The starting design is a 92-residue minibinder that lays its first helix and a small sheet against TsaE, a tRNA threonylcarbamoyladenosine biosynthesis protein from Gammaproteobacteria.

Target: MSYPETSFFANTPEETAILAQDLASAVSAESSTEAVIYLDGDLGAGKTTFSRYFIQSFGHTGSVKSPTYTLVEPYELSEVSIFHFDLYRLADPEELEFMGIRDYFGEGNIALVEWSEKGGQFLASPDLVISIEITSTGRQFSIQAKSAKGARILQNCKCA

Starting binder: MSRVLRRVRSYRELREAALEAFGRPVVIIVLDGVDPEEVLRVVRENPYKDPKSREELIEHLRRIFAKIGIEILKPFPRIDALSVVLRKRERR

A model of the two together, with the target as the first chain:
């Protein structure tokens, strides 16, 4: 059985923020707030911009930068921990196993994974895959659910 | 504070200390049994400016960690950084 997919077009960063806020609200509405979200797209596509708005929707008030050298940046918020991964500089995905990657997934944890293809078999399977394509006028988002939880999140998202 | 958050905060602090001590990014991953505060102290006390190669830096790291009974289990070279996995050396 295939899981649902939807599209969202953003002309401006503010419209990216609307998508991120809607998805954050949908994740928060689940009985358990854990989720694994992959963010696909080329350099400059808007992955970190989306991640910033998403993390801020849970109450974060500081800057959000891609954690390129550390591969992961934690955001400990009142009812959830968000782990923002950027695997662009990862050369050998076995490194993730030594970092204890499995500890970043599960109840109470949201994983946002940029450059997920770099992680190979060591990443948890996603609930959602968000693909961002640069167009002449903005950003085309494609959001594919990959699990029953992802499907519920997407179906309850105003962006759908 | 959860174990995962303590681990991630230790990694950030260690990387910052390594950047100061060695002039380049080094990600230091510590396994169970390794005290991150001891690793931090040894890194700060043993700077090594301008290593000529990644291998030279790895050799320096092996020497300083041996002082506290810690070995590099595995180095992970990256495009523009080095990551090392540290474990407690077994007693003879």
């Amino acid at each position: 059985m295939s899981y649902p997919e939807t599209s969202f077009f953003a002309n401006t960063p503010e419209e990216t923020a609307i998508l991120a806020q809607d998805l954050a609200s949908a994740v928060s509405a689940e009985s358990s707030t854990e989720a694994v979200i992959y963010l696909d797209g080329d350099l400059g596509a808007g992955k970190t911009t989306f991640s910033r708005y998403f993390i801020q929707s849970f109450g974060h008030t500081g800057s959000v930068k891609s954690p390129t050298y550390t591969l992961v940046e934690p955001y400990e918020l009142s009812e959830v921990s968000i782990f923002h991964f950027d695997l662009y500089r990862l050369a050998d995905p076995e490194e993730l196993e030594f970092m204890g990657i499995r500890d970043y997934f599960g109840e109470g944890n949201i994983a946002l994974v940029e450059w997920s293809e770099k992680g190979g078999q060591f990443l948890a399977s996603p609930d959602l895959v968000i693909s961002i394509e640069i167009t002449s006028t903005g950003r085309q988002f494609s959001i594919q659910a990959k699990s029953a939880k992802g499907a519920r999140i997407l179906q309850n998202c105003k962006c759908a | 504070m959860s174990r995962v958050l303590r681990r991630v905060r230790s990694y950030r602090e260690l990387r910052e200390a390594a950047l100061e001590a060695f002039g380049r990014p080094v990600v230091i991953i510590v396994l169970d049994g390794v005290d991150p505060e001891e690793v931090l102290r040894v890194v700060r006390e043993n700077p090594y400016k301008d290593p000529k190669s990644r291998e030279e830096l790895i050799e320096h790291l092996r020497r300083i960690f041996a002082k506290i009974g810690i070995e590099i289990l595995k180095p992970f070279p990256r495009i523009d950084a080095l990551s090392v996995v540290l474990r407690k050396r077994e007693r003879r």

The binder's helix rests V4, L5 and V8 on a patch formed by the target's P74, F83 and Y104, with arginines pairing with nearby acids. Its sheet covers the target's E94, E95, F98 and M99, while a loop carrying R78 reaches toward the target's Y69.

Every structure and every effect on binding here comes from a computer prediction, not a measurement. Each trial makes replacements in the baseline, the best binder so far.

Before P25V, R78F and A81V go on an order sheet, do they hurt binding? Yes, predicted binding suffers badly, and no reliable pose emerges. All three original residues touch target Y69, and R78 also forms a salt bridge with target E95. Phenylalanine cannot supply that charge, a plausible part of the loss.

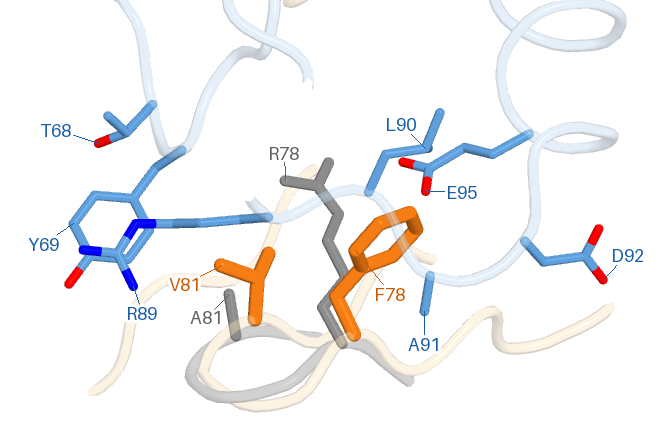
R78F and A81V laid onto the baseline pose near target Y69 and E95, with old side chains gray, new ones orange and target residues blue. The close-ups each come from a single predicted structure, whose polar contacts are dashed; the description keeps to bonds found in a majority of the models.

If we introduce P25F, K74E and R78A, does binding go down? Yes, it is predicted to drop sharply, again without a dependable pose. Alanine gives up R78's polar contacts, and K74E puts an acid where lysine paired with target E94. Both changes seem ill suited to this acidic surface.

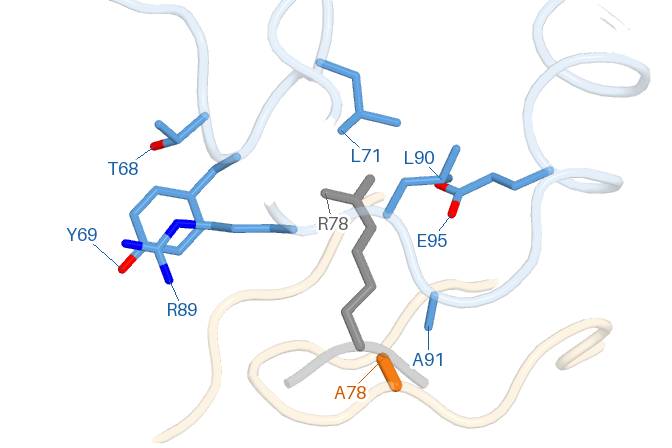
R78A laid onto the baseline pose near target Y69, L71 and E95.

Do V8P, R12H and S83D raise, lower or preserve binding? They lower it greatly in the prediction, leaving the pose uncertain. Proline may disrupt the helix where V8 meets target P74 and Y104. Histidine is a poor substitute in R12's salt bridge to target E73, and aspartate could repel target E95, S83's hydrogen-bond partner.

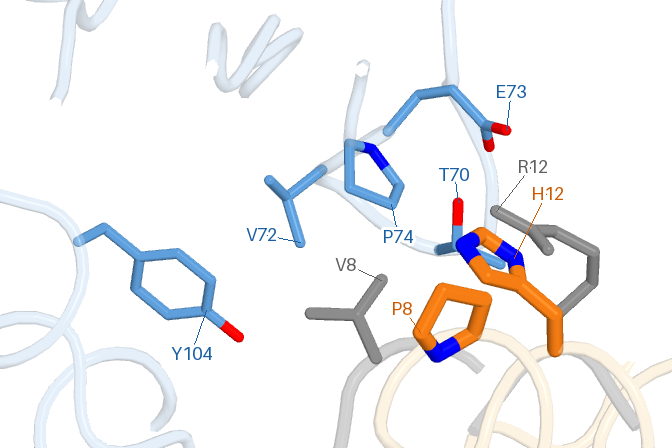
V8P and R12H laid onto the baseline pose near target E73, P74 and Y104.

Does the R15L, Y48L variant bind less well than the baseline? No, it is predicted to bind far better and becomes the baseline. Leucine, like the arginine before it, lies against target Y69, and binder V27 now joins it there. A nonpolar neighbor may suit that ring better. Position 48 has no lasting target contact either way, but its contribution cannot be separated.

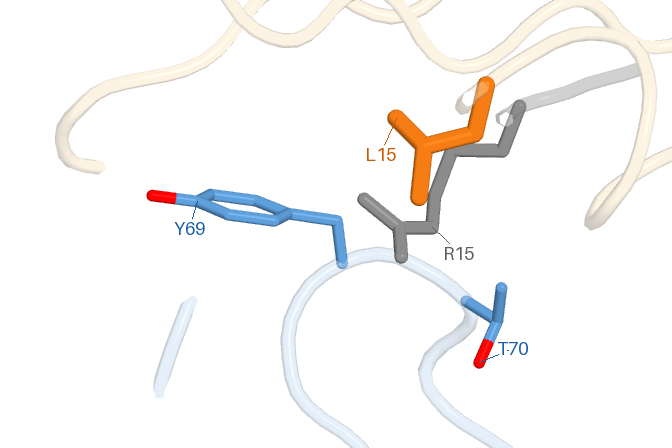
R15L beside target Y69 and T70.

L5V, R12Q and L31G would impair recognition of the target: true? Not true; predicted recognition improves, and all three carry forward. V5 keeps leucine's contacts with target P74 and E76 and reaches F83 too. Q12 hydrogen-bonds to target E73, whose salt bridge passes to binder R9. Glycine gives up only a glancing touch on target F98. The helix may simply seat better.

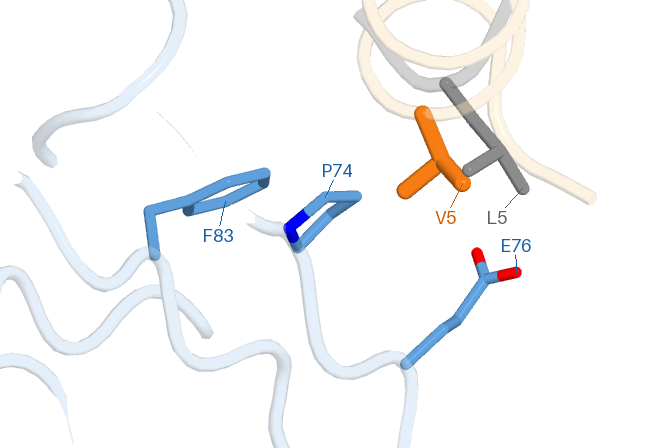
L5V against target P74, E76 and F83.

Would ordering V30P and G31Q cost any binding? No, they are predicted to help, and both enter the baseline. Where glycine made no steady contact, Q31 leans on target F98 and hydrogen-bonds to its backbone. That seems the likelier source of the gain, since position 30 stays off the target, though P30 could shape the strand.

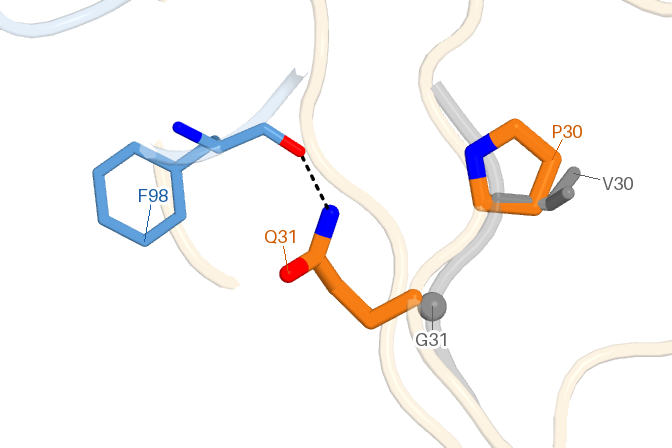
G31Q and V30P near target F98.

With I29L, L73K and F76L, does binding fall? Yes, the computed binding falls. K73 still touches target F98, but L29 loses that contact and L76 no longer reaches target E94. Even these nonpolar swaps may fit less closely than the originals.

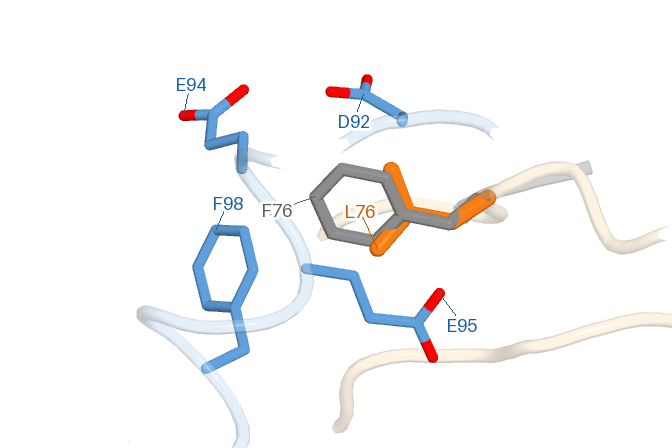
F76L facing target D92, E94, E95 and F98.

Which way do Q12R, L15A and K74Y move binding? Downward, in the prediction. R12 regains its salt bridge to target E73, but binder R9 loses its own. Alanine no longer reaches target Y69, and Y74 trades the salt bridge with target E94 for contact with F98. The losses apparently outweigh the gains.

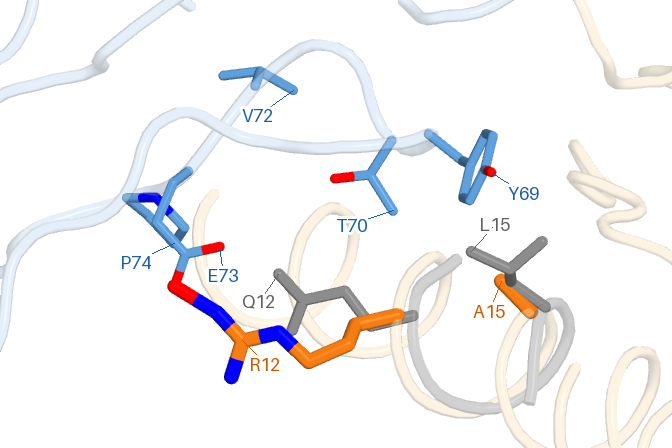
Q12R and L15A near target Y69 and E73.

Is the K74R, V85Y variant a weaker binder than the baseline? Yes, it is predicted to be much weaker. Yet R74 adds a salt bridge to target D92, and Y85 extends valine's contact with target F98 to E95 and M99. Binder Y11, however, loses its hold on target M99, so the bulkier side chains may displace their neighbors.

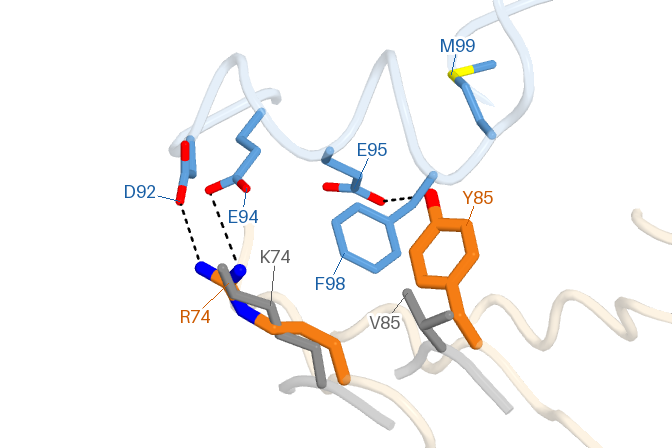
K74R and V85Y near target D92, E94, E95, F98 and M99.

True or false: K67M and K88P would impair recognition? False; predicted recognition stays about level, and the baseline is unchanged. Neither position contacts the target steadily before or after, which probably explains the indifference.

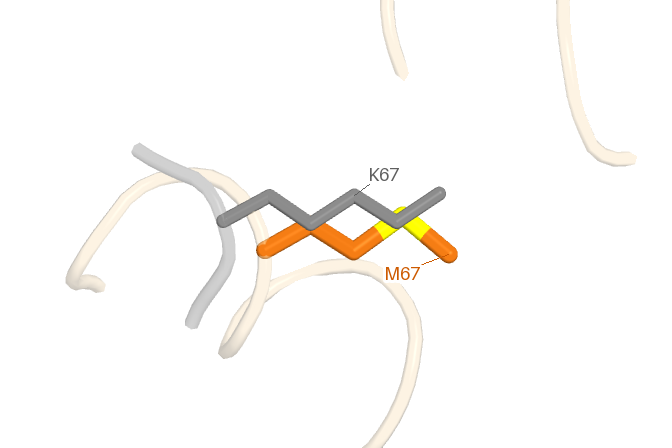
K67M, with no target residue close enough to be drawn.

Before we order I29E and R78Q, do they hurt binding? Yes, modelled binding suffers. E29 abandons isoleucine's contacts with target F98 and M99 and brings a negative charge close to target E95. Q78 keeps the hydrogen bond to target Y69's backbone but reduces the E95 salt bridge to a hydrogen bond. Both shifts in charge look unfavorable.

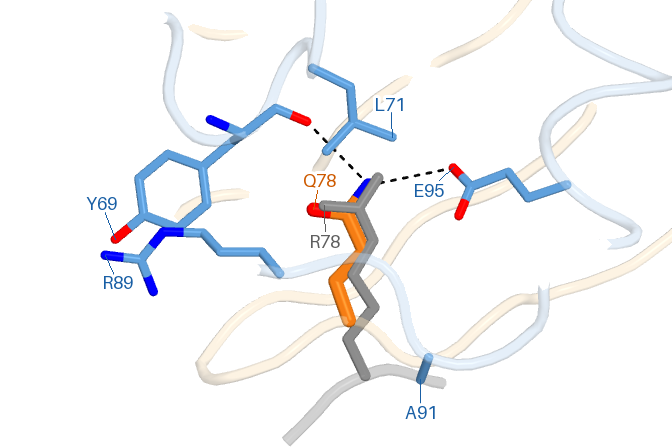
R78Q among target Y69, L71, R89 and E95.

If I29K, F76R and V85I go in, does binding drop? Yes, the predicted drop is large. K29 forms a salt bridge with target E95, and R76 with target D92 and E94, but both lose touch with target F98, which I85 still contacts. Charge pairing seems unable to replace nonpolar cover here.

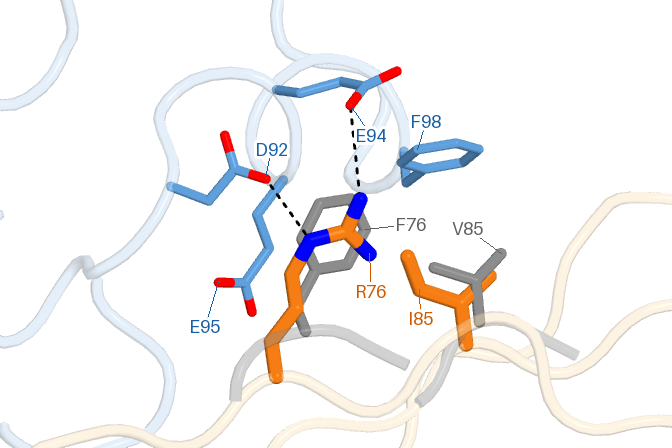
F76R and V85I near target D92, E94, E95 and F98.

Do V4K, I29H and L73I strengthen, weaken or preserve binding? They are predicted to weaken it greatly. K4 and I73 keep their predecessors' partners, though K4 puts a charge against target F83 and Y104. H29 hydrogen-bonds to target E95 but leaves F98, and binder R7 and Y11 lose their bonds to target M99's backbone. Any of these could contribute.

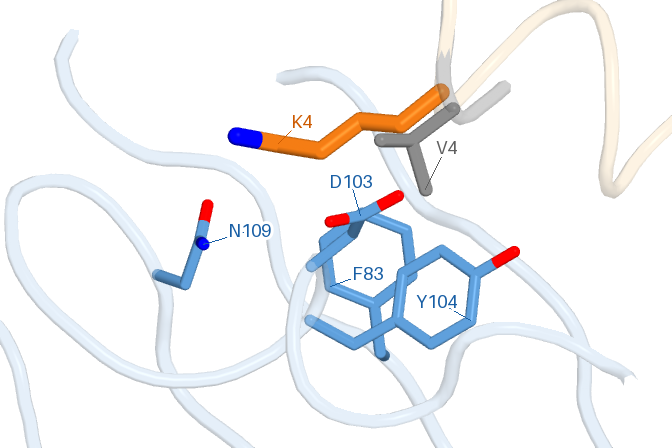
V4K against target F83, D103 and Y104.

Does the F76M, A81N variant bind less well than the baseline? Yes, far less well in the prediction. M76 keeps most of phenylalanine's partners but loses target E94, while N81 touches target Y69 as alanine did. Such modest contact changes do not explain so large a loss.

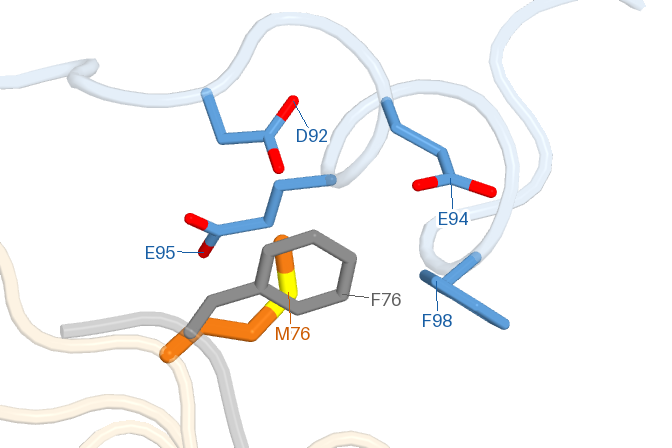
F76M facing target D92, E94, E95 and F98.

Is it true that F76N, R78I and A81F would impair recognition? True; predicted recognition is severely impaired. N76 swaps broad packing for a hydrogen bond to target E95. I78 merely grazes the target, forfeiting arginine's salt bridge and backbone bond. F81 stays on target Y69, evidently without making up the difference.

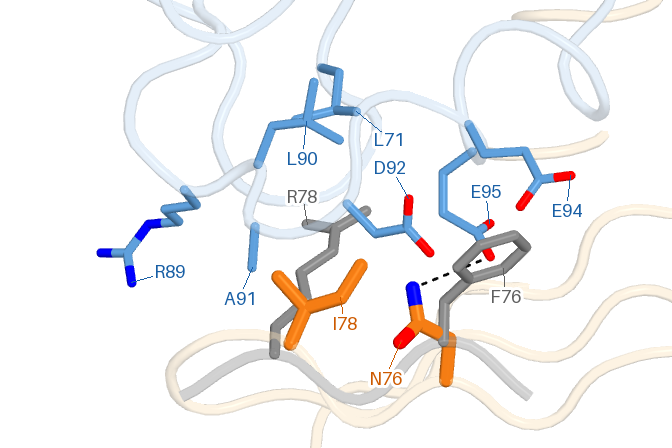
R78I and F76N near target R89, D92, E94 and E95.

Would V5L and P25E hurt binding if we ordered them? Yes, predicted binding declines. L5 touches the same target residues as valine, but binder S2 loses its backbone bond to target E76, and Q31 its packing on target F98. E25 still meets target Y69, where a charge may be less welcome than proline.

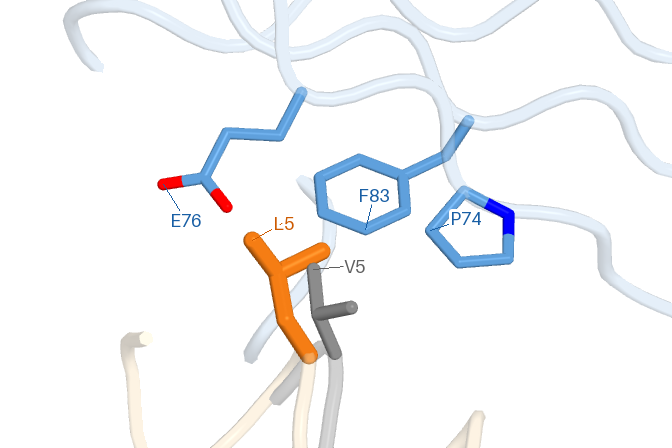
V5L against target P74, E76 and F83.

The best design overall carries L5V, R12Q, R15L, V30P, L31Q and Y48L. It is predicted to bind far better than the start, with a confidently modelled interface.

Final binder: MSRVVRRVRSYQELLEAALEAFGRPVVIIPQDGVDPEEVLRVVRENPLKDPKSREELIEHLRRIFAKIGIEILKPFPRIDALSVVLRKRERR

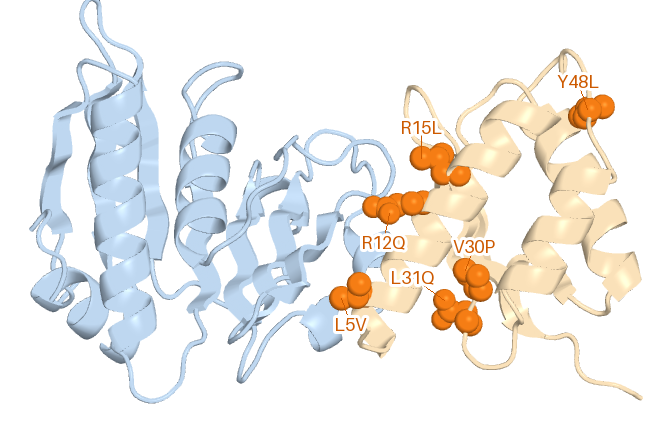
The final complex, with the target pale blue, the binder pale orange and side chains that differ from the start as orange spheres.

Because replacements came in groups, what this target wants is an inference. The predictions favor compact nonpolar residues at binder positions 4, 5 and 8, against the target's P74, F83 and Y104 patch, and nonpolar company for target Y69 from L15, P25, V27 and A81. Around target F98 they favor I29, L73, V85 and an aromatic F76, with Q31 bonding to the backbone and Y11 holding target M99.

Polar contacts complete the fit: binder R7 with target D103, R9 and Q12 with target E73, K74 with target E94, and R78 and S83 with target E95. The predictions argue against acids facing target E94 or E95, proline inside the first helix, losing R78, and trading the close fit around target F98 for extra bulk or salt bridges.